A binding site built mostly from helices poses a problem of mixed chemistry. On the MafI family immunity protein from Planctomycetia, aliphatic and aromatic side chains lie among glutamines, acidic residues and a histidine, so a binder has to cover nonpolar surface while accommodating the polar groups beside it. A nanobody against this site was varied in successive trials, each made on the best design so far, called the template. Every structure was modelled, and every verdict on binding is a prediction drawn from the modelled interface rather than a measurement.

Target sequence: MQLADRIKHIGNQFVDRIDPQVISDAVEYADFSECKLAVEMLCDQLFEYDVPITSDEFLQFQQLAIETQADAERIETLHSLVRSSSP

Starting nanobody: DVQLQESGGGSVQAGGSLTLSCTASGLILRLTGFGWYRQAPGKERELIATIYSDGFTIYKDSVQGRFIITRDNTGDNTKSTVTLQMNRLKPEDTAVYYCNTLDGDTNEVTWGQGTRVTVSS

The two are predicted to dock like this:
Amino acid sequence: MQLADRIKHIGNQFVDRIDPQVISDAVEYADFSECKLAVEMLCDQLFEYDVPITSDEFLQFQQLAIETQADAERIETLHSLVRSSSP
Amino acid sequence: DVQLQESGGGSVQAGGSLTLSCTASGLILRLTGFGWYRQAPGKERELIATIYSDGFTIYKDSVQGRFIITRDNTGDNTKSTVTLQMNRLKPEDTAVYYCNTLDGDTNEVTWGQGTRVTVSS
Repeated sequence: MQLADRIKHIGNQFVDRIDPQVISDAVEYADFSECKLAVEMLCDQLFEYDVPITSDEFLQFQQLAIETQADAERIETLHSLVRSSSP
Repeated sequence: DVQLQESGGGSVQAGGSLTLSCTASGLILRLTGFGWYRQAPGKERELIATIYSDGFTIYKDSVQGRFIITRDNTGDNTKSTVTLQMNRLKPEDTAVYYCNTLDGDTNEVTWGQGTRVTVSS
């Protein structure tokens, strides 16, 4: 699977939790070979809007950040949005 | 440069336990954290657990409650060791397990060579 497709797939998981236009604008960078920027923008928007995410979703971001060379510290701060899925 | 060495893999019966270790050596002070990945036969490599420099941990739902990642916080600036305690192992946990780490300044990723875990039913 190409990186751009994975970025869009991951972004689309959030369209019912944040304005879909915000997601669309961020993932569109992947279509222009700006995958690093797309990942970083997604993280920034989720953090700015305090969007809760699952552990599995966060780990998908972490793995994607490694593959796109996105700023590791930006992804790391996103962990504050992770909601425990069980005790 | 940073070097990673995994160890602790092997074969175990379902329900058993294993402890994996990942030791980083070299210029380790800039590392942001460690991740454990696994790759089952015919599958893509997946991140299953991570531990950050502040000690925060995150687990994939499929291993939550069974796997525990810990980090040695002794302050030795030449080596750092991260462990993955794997309990109540299931046949679907069979995979090659890899650790990785990332240099916070350069974003350079270092991978270990992998350690094989086989869980028999």

Residues are numbered sequentially along each chain, not by an antibody scheme. In the starting model, the binder's CDR2 residues Y52, F56 and I58 together met target S55, F58, L59, Q62, E76 and H79, while CDR3 reached target I66 and Q69. Framework residues added contacts, chiefly with target D56, L59, Q62 and Q63.

## Trial 1: F56Y

The CDR2 replacement F56Y left the rank about the same. Both rings packed against target H79, and the added hydroxyl found no new partner. The starting design remained the template.

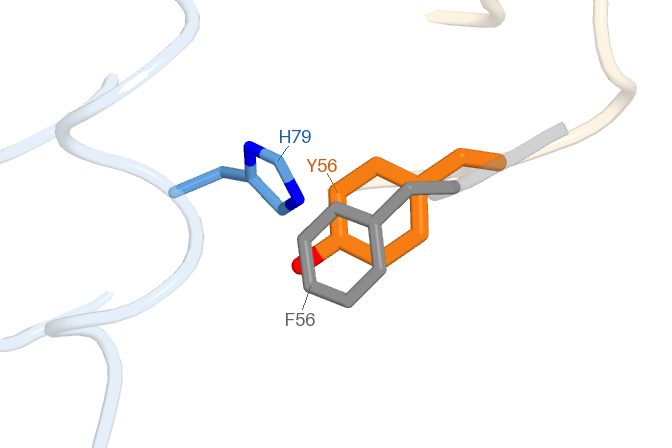
F56Y beside target H79, with the old side chain in gray, the new one in orange and the target in blue. The close-ups each come from a single predicted structure, whose polar contacts are dashed; only those that persist from model to model count as bonds in the text.

## Trial 2: S53Y

S53Y, also in CDR2, ranked level with the template and was not kept. Neither serine nor the much larger tyrosine made lasting contact with the target, which probably explained the indifference.

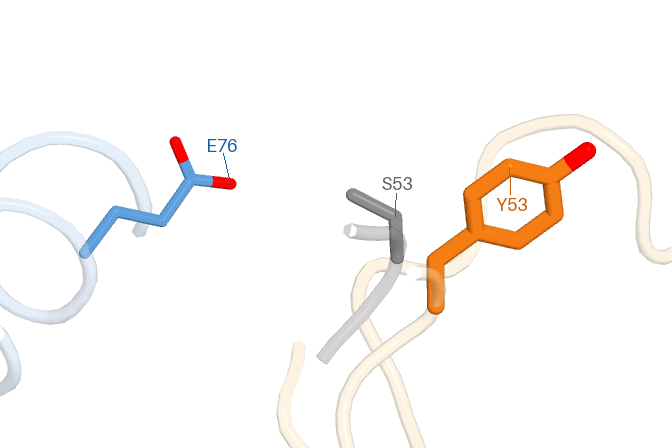
S53Y, shown with target E76.

## Trial 3: I58Q

With I58Q, the design ranked far worse. The CDR2 isoleucine had rested against target S55, F58 and L59, whereas the glutamine variant could not be placed reliably. A polar amide was presumably a poor substitute against this largely nonpolar patch.

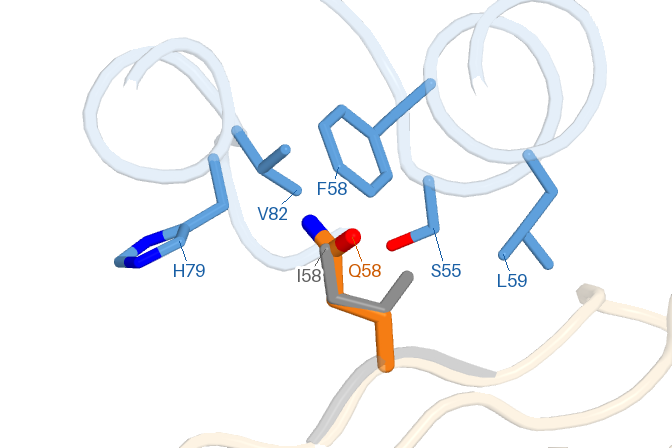
I58Q laid onto the template's pose, with target S55, F58, L59, H79 and V82.

## Trial 4: V109Y

V109Y in CDR3 ranked worse. Valine had made a nonpolar contact with target I66, and the variant had no dependable pose. The ring may have been too bulky there, although no new contacts were available to confirm this.

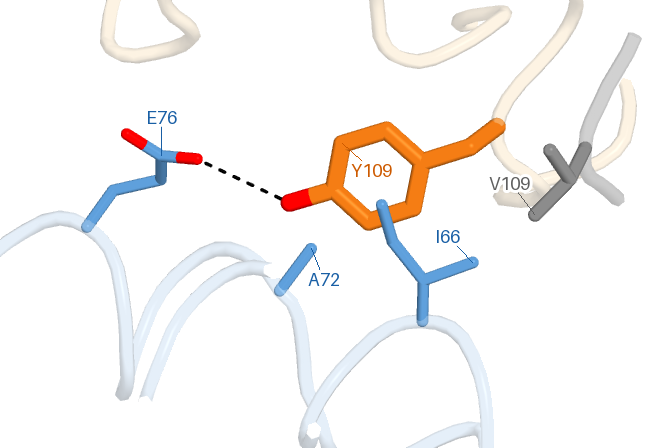
V109Y, with target I66, A72 and E76.

## Trial 5: I58M/Y59V

The pair I58M/Y59V made no appreciable difference to the rank and was set aside. Methionine preserved the packing against target S55, F58 and L59 and extended it to V82, while binder F56 gained contact with target F58. Binder position 59 only grazed the target with either side chain. A flexible hydrophobic residue thus appeared tolerable at binder position 58, at least in this pairing.

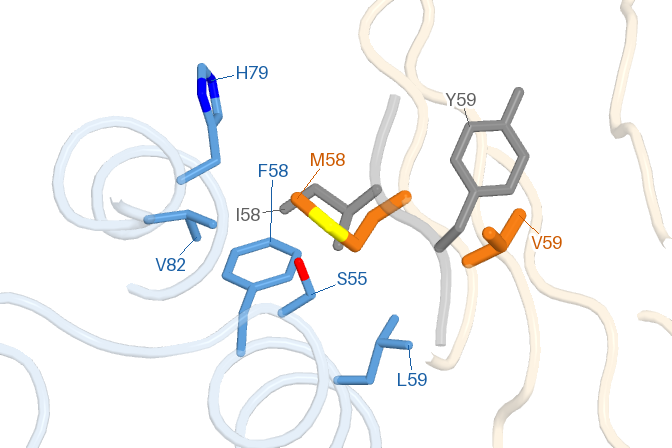
I58M/Y59V, with target S55, F58, L59, H79 and V82.

## Trial 6: S53Y/L102I

S53Y/L102I ranked about the same, leaving the template unchanged. Binder position 53 again stayed out of the interface. In CDR3, L102 had only brushed target I66 and A72, and isoleucine settled more firmly against I66 without evident benefit.

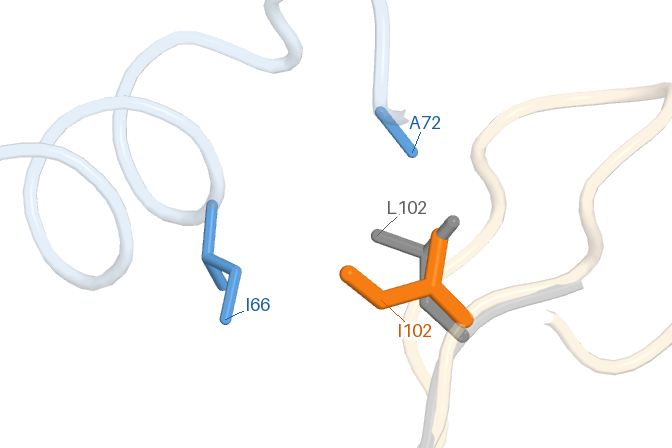
L102I, with target I66 and A72.

## Trial 7: L102M

The rank also held steady with L102M, which was not retained. Methionine packed against both target I66 and A72, where leucine had made only glancing contact. As in the preceding trial, closer packing from this position did not translate into stronger predicted binding.

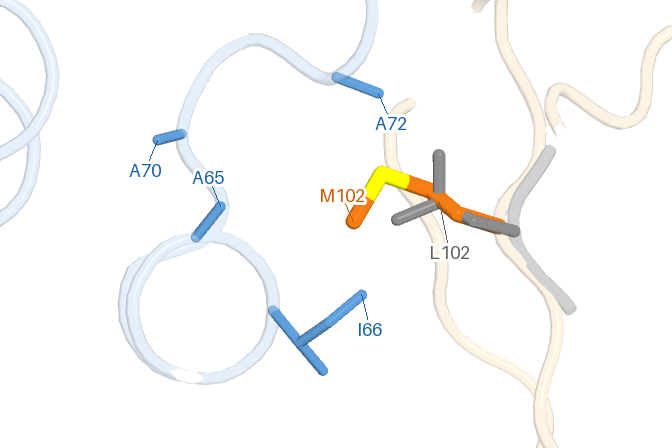
L102M, with target A65, I66, A70 and A72.

## Trial 8: I58K

I58K ranked far worse. Isoleucine's contacts with target S55, F58 and L59 gave way to a complex with no trustworthy arrangement. Lysine is long and flexible like methionine, so the likelier difficulty was its charge, which is costly to remove from water beside nonpolar residues.

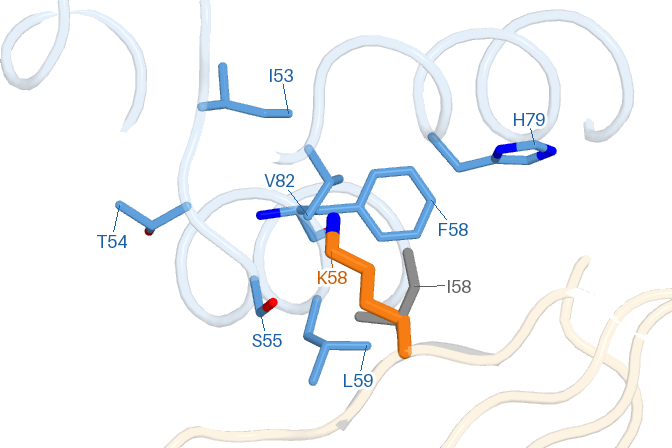
I58K laid onto the template's pose, with target residues including S55, F58, L59 and V82.

## Trial 9: T32L/F56V

T32L/F56V ranked better and became the template. In CDR1, threonine had scarcely reached target E76, whereas leucine packed against both A72 and E76. The smaller valine at binder position 56 maintained contact with target H79. Elsewhere, binder N107 gained packing against target A72 and a hydrogen bond to its backbone. The longer nonpolar reach of leucine offered a plausible explanation, but neither replacement was tested alone.

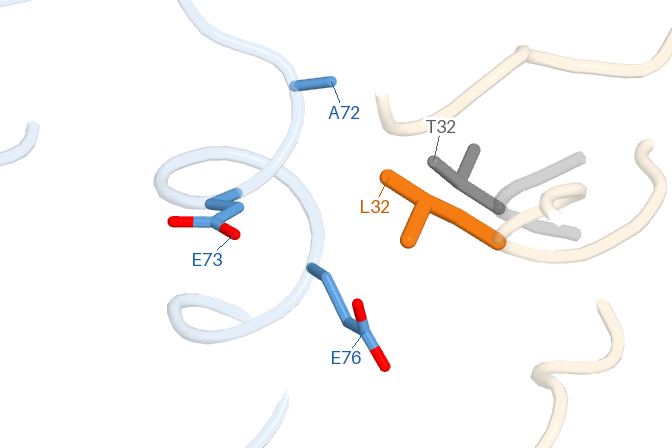
T32L, with target A72, E73 and E76.

## Trial 10: D54R/N100Y

Against the new template, D54R/N100Y ranked worse. Binder D54 and N100 had lain at the margins of target H79 and I66, respectively. The variant adopted a different pose, in which R54 skimmed target F47 and D50 and Y100 rested on target M41. Either the charge reversal or the added bulk could have disfavored the earlier arrangement.

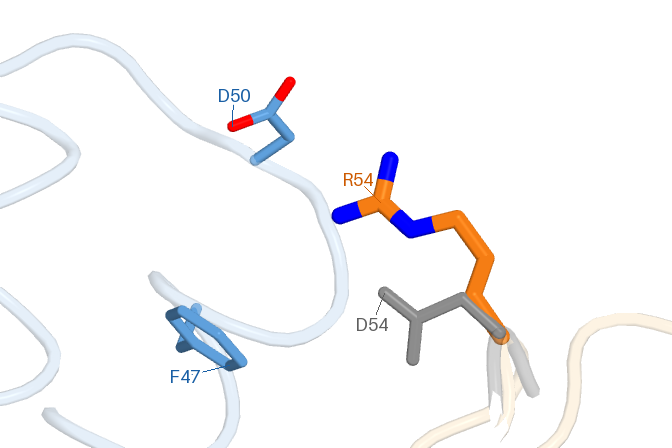
D54R with target F47 and D50, the template binder laid onto the variant's pose.

## Trial 11: T50Q/D54V

The CDR2 pair T50Q/D54V ranked far worse. Binder T50 had made only faint contact with target F58, L59 and Q62, as had D54 with target H79, yet the variant could not be positioned with confidence. Such light contacts did not explain so large a loss.

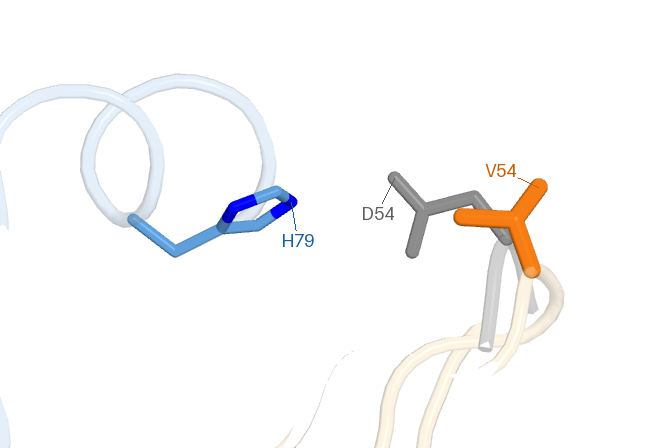
D54V laid onto the template's pose, with target H79.

## Trial 12: I58L/N107Q

Combining the replacements I58L/N107Q gave a far worse rank. In the template, binder I58 touched target S55, F58, L59, H79 and V82, and binder N107 formed hydrogen bonds to the backbone of target Q69, A70 and A72. No reliable pose emerged for the variant. Both replacements conserved chemical character, which suggested that branching at position 58, length at position 107, or both mattered.

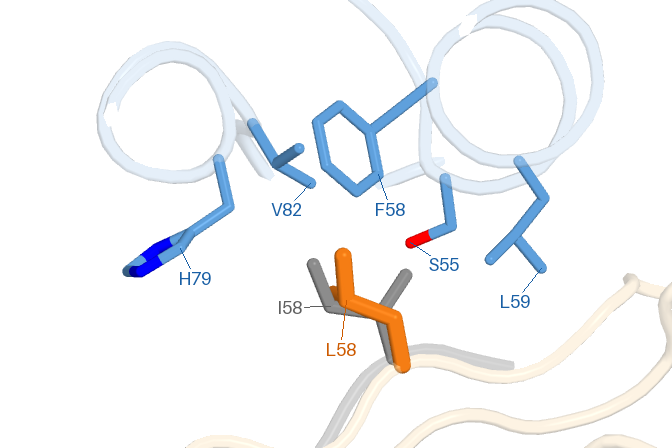
I58L, with target S55, F58, L59, H79 and V82.

## Trial 13: Y52R/N100Y

Y52R/N100Y ranked worse. Binder Y52 had packed against target F58 and H79 and hydrogen-bonded to Q62. Arginine lay along target E76 and H79 instead, giving up F58 and Q62. Binder Y100 gained firmer contact with target I66, but packing was lost between binder L32 and target E76 and between binder N107 and target A72. Removal of the aromatic ring may have contributed, although N100Y, shared with trial 10, could also have been responsible.

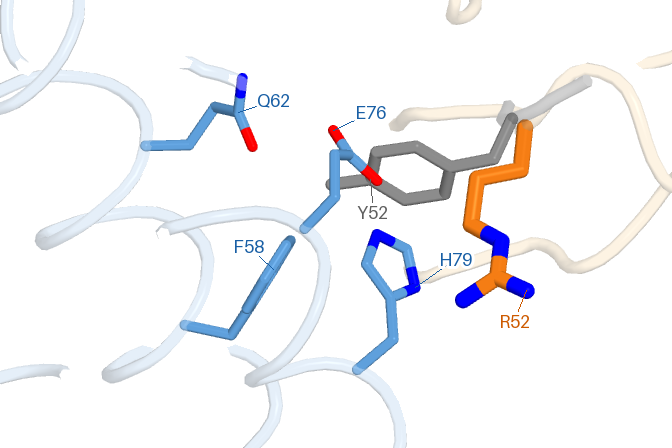
Y52R, with target F58, Q62, E76 and H79.

## Trial 14: I58Y

The single replacement I58Y ranked worse. Tyrosine kept all of isoleucine's packing partners and added a hydrogen bond to target H79, while binder T50 gained contact with target L59. However, binder L32 parted from target E76, and binder N107 lost its hydrogen bonds to the backbone of target Q69 and A70. The larger ring seemed to fit locally at the expense of the other end of the interface.

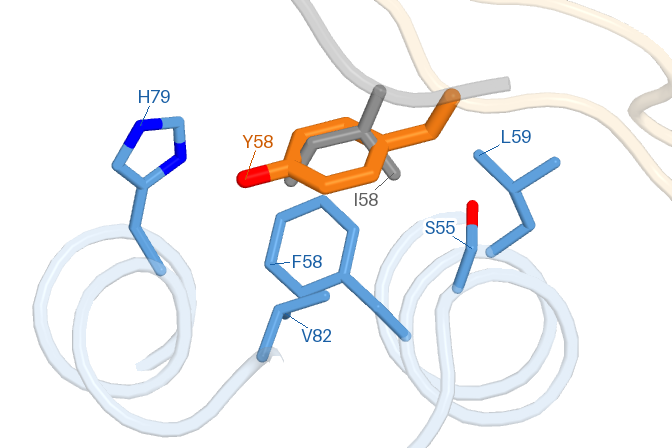
I58Y, with target S55, F58, L59, H79 and V82.

## Trial 15: L32G/T50P

A far worse rank followed L32G/T50P. Binder L32 had covered target A72 and E76, T50 had lightly touched target F58, L59 and Q62, and the variant's placement was uncertain. Glycine removed a packing side chain, and proline may have distorted the strand leading into the CDR2 loop, but the two effects could not be separated.

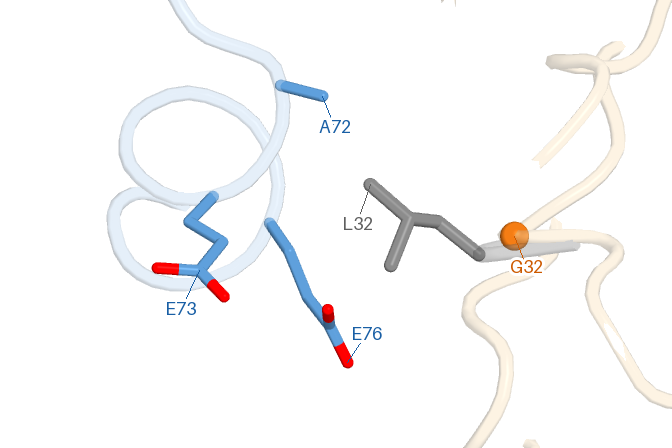
L32G laid onto the template's pose, with target A72, E73 and E76.

## Trial 16: Y52F

Y52F ranked better and was carried forward with T32L/F56V. Without its hydroxyl, the ring lost the hydrogen bond to target Q62, but it retained F58 and H79 and also reached I75. Binder T50 now hydrogen-bonded to target Q62 and packed against it and L59. The gain came despite lost contacts between binder I58 and target H79 and between binder N107 and the backbone of target Q69 and A70. A wholly nonpolar ring probably suited the surface around target F58 and I75, particularly with threonine taking over the polar role.

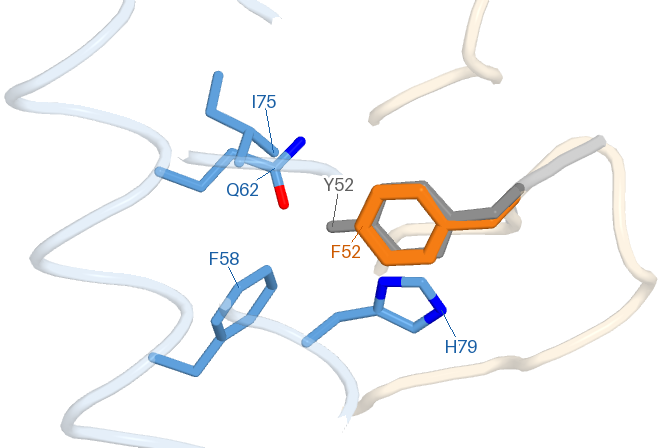
Y52F, with target F58, Q62, I75 and H79.

## Trial 17: R30S/G33L

With R30S/G33L in CDR1, the design ranked better, and both replacements entered the template. Binder position 30 had no persistent target contact before or after. Glycine at position 33 had none either, but leucine packed against target Q62. This added surface was the more visible explanation, although an effect of removing the arginine could not be excluded.

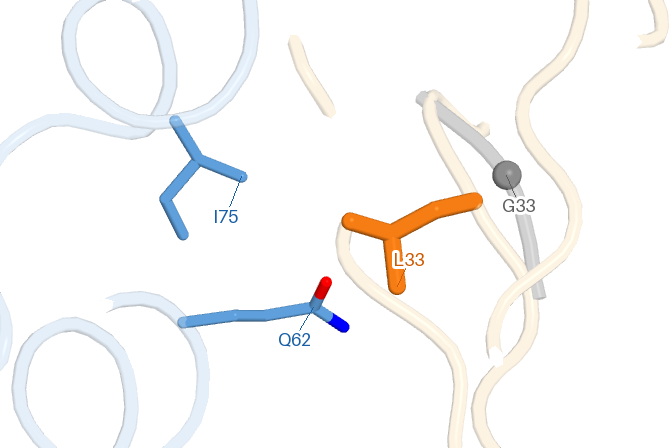
G33L, with target Q62 and I75.

## Trial 18: I58N/V109L

I58N/V109L ranked far worse. Asparagine hydrogen-bonded to target S55 and H79 and still lay against F58 and L59, but it no longer reached V82. Leucine at binder position 109 met target I66 as valine had. Binder L32 lost target A72, and binder D54 lost a hydrogen bond to target H79. The new polar bonds apparently did not repay these losses, though the share due to V109L was unknown.

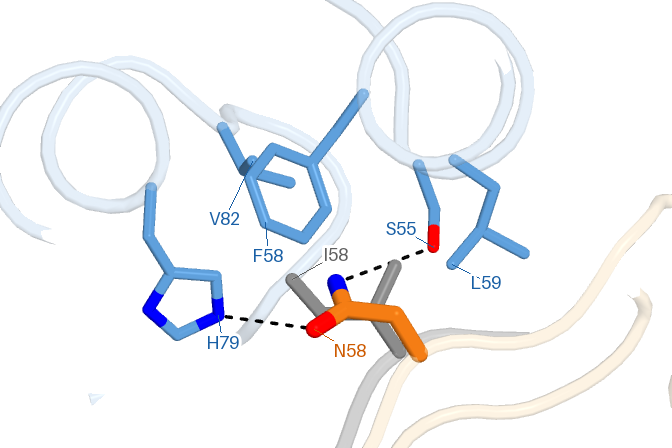
I58N, with target S55, F58, L59, H79 and V82.

## Trial 19: L33N/I58H

The L33N/I58H variant ranked far worse than the template. Binder position 33 traded packing against target Q62 for a hydrogen bond to E76. Histidine hydrogen-bonded to target S55 and contacted F58, L59, H79 and V82, and binder K60 gained a salt bridge with target D56. Meanwhile, binder L32 lost target A72 and E76, and binder F52 lost target I75. Exchanging nonpolar packing for polar interactions again appeared unfavorable, though neither replacement could be singled out.

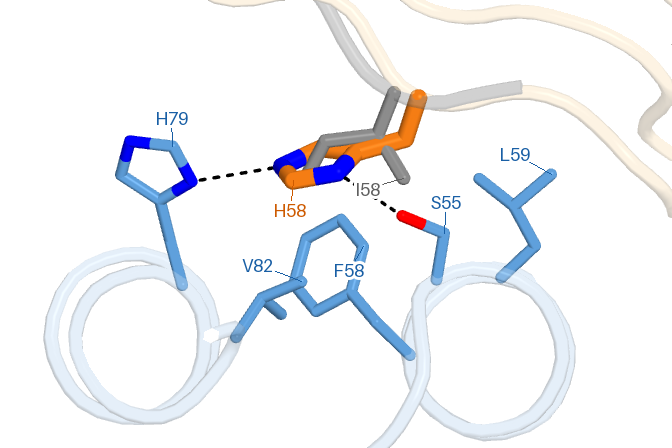
I58H, with target S55, F58, L59, H79 and V82.

## The resulting design

The best design overall was the template from trial 17. It carried R30S/T32L/G33L/Y52F/F56V, ranked far better than the starting nanobody and had a confidently predicted interface.

Final nanobody: DVQLQESGGGSVQAGGSLTLSCTASGLILSLLLFGWYRQAPGKERELIATIFSDGVTIYKDSVQGRFIITRDNTGDNTKSTVTLQMNRLKPEDTAVYYCNTLDGDTNEVTWGQGTRVTVSS

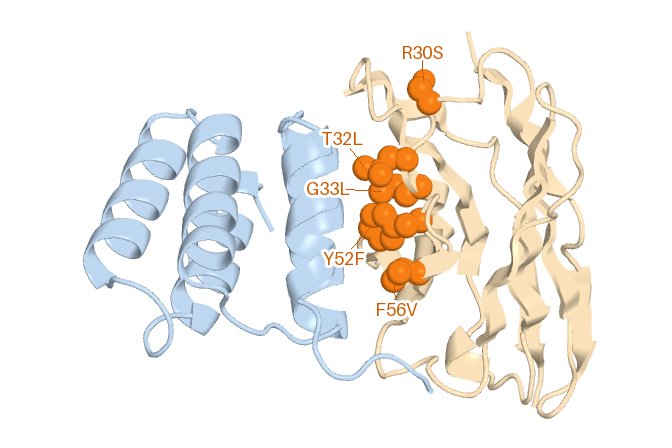
The whole final complex, with the target in pale blue, the binder in pale orange and the side chains that differ from the start as orange spheres.

The predictions favored closely fitted nonpolar side chains across the target's helices. At binder position 58, they favored isoleucine against target S55, F58, L59 and V82, with methionine the only alternative seen in a variant that held its rank. At position 52, they preferred phenylalanine to tyrosine against target F58, I75 and H79. Leucines at binder positions 32 and 33, each introduced with another replacement, extended the packing to target A72, E76 and Q62. Valine sufficed at position 56 against target H79 and at position 109 against target I66.

The favored design also kept small polar residues as hydrogen-bond partners: binder T50 for target Q62, D54 for target H79, and N107 for the backbone of target A70 and A72. Framework residues Y37, E44, R45, L47 and D61 contributed contacts but were never varied, and the replacements tried at binder positions 53 and 102 offered no predicted gain.

The predictions disfavored polar, charged or aromatic residues at binder position 58 and tyrosine at position 109. Paired replacements involving binder T50, D54, N100 or N107 also ranked worse, without isolating a cause. An added hydrogen bond or salt bridge did not improve predicted binding in the variants where binder L32 lost packing as well.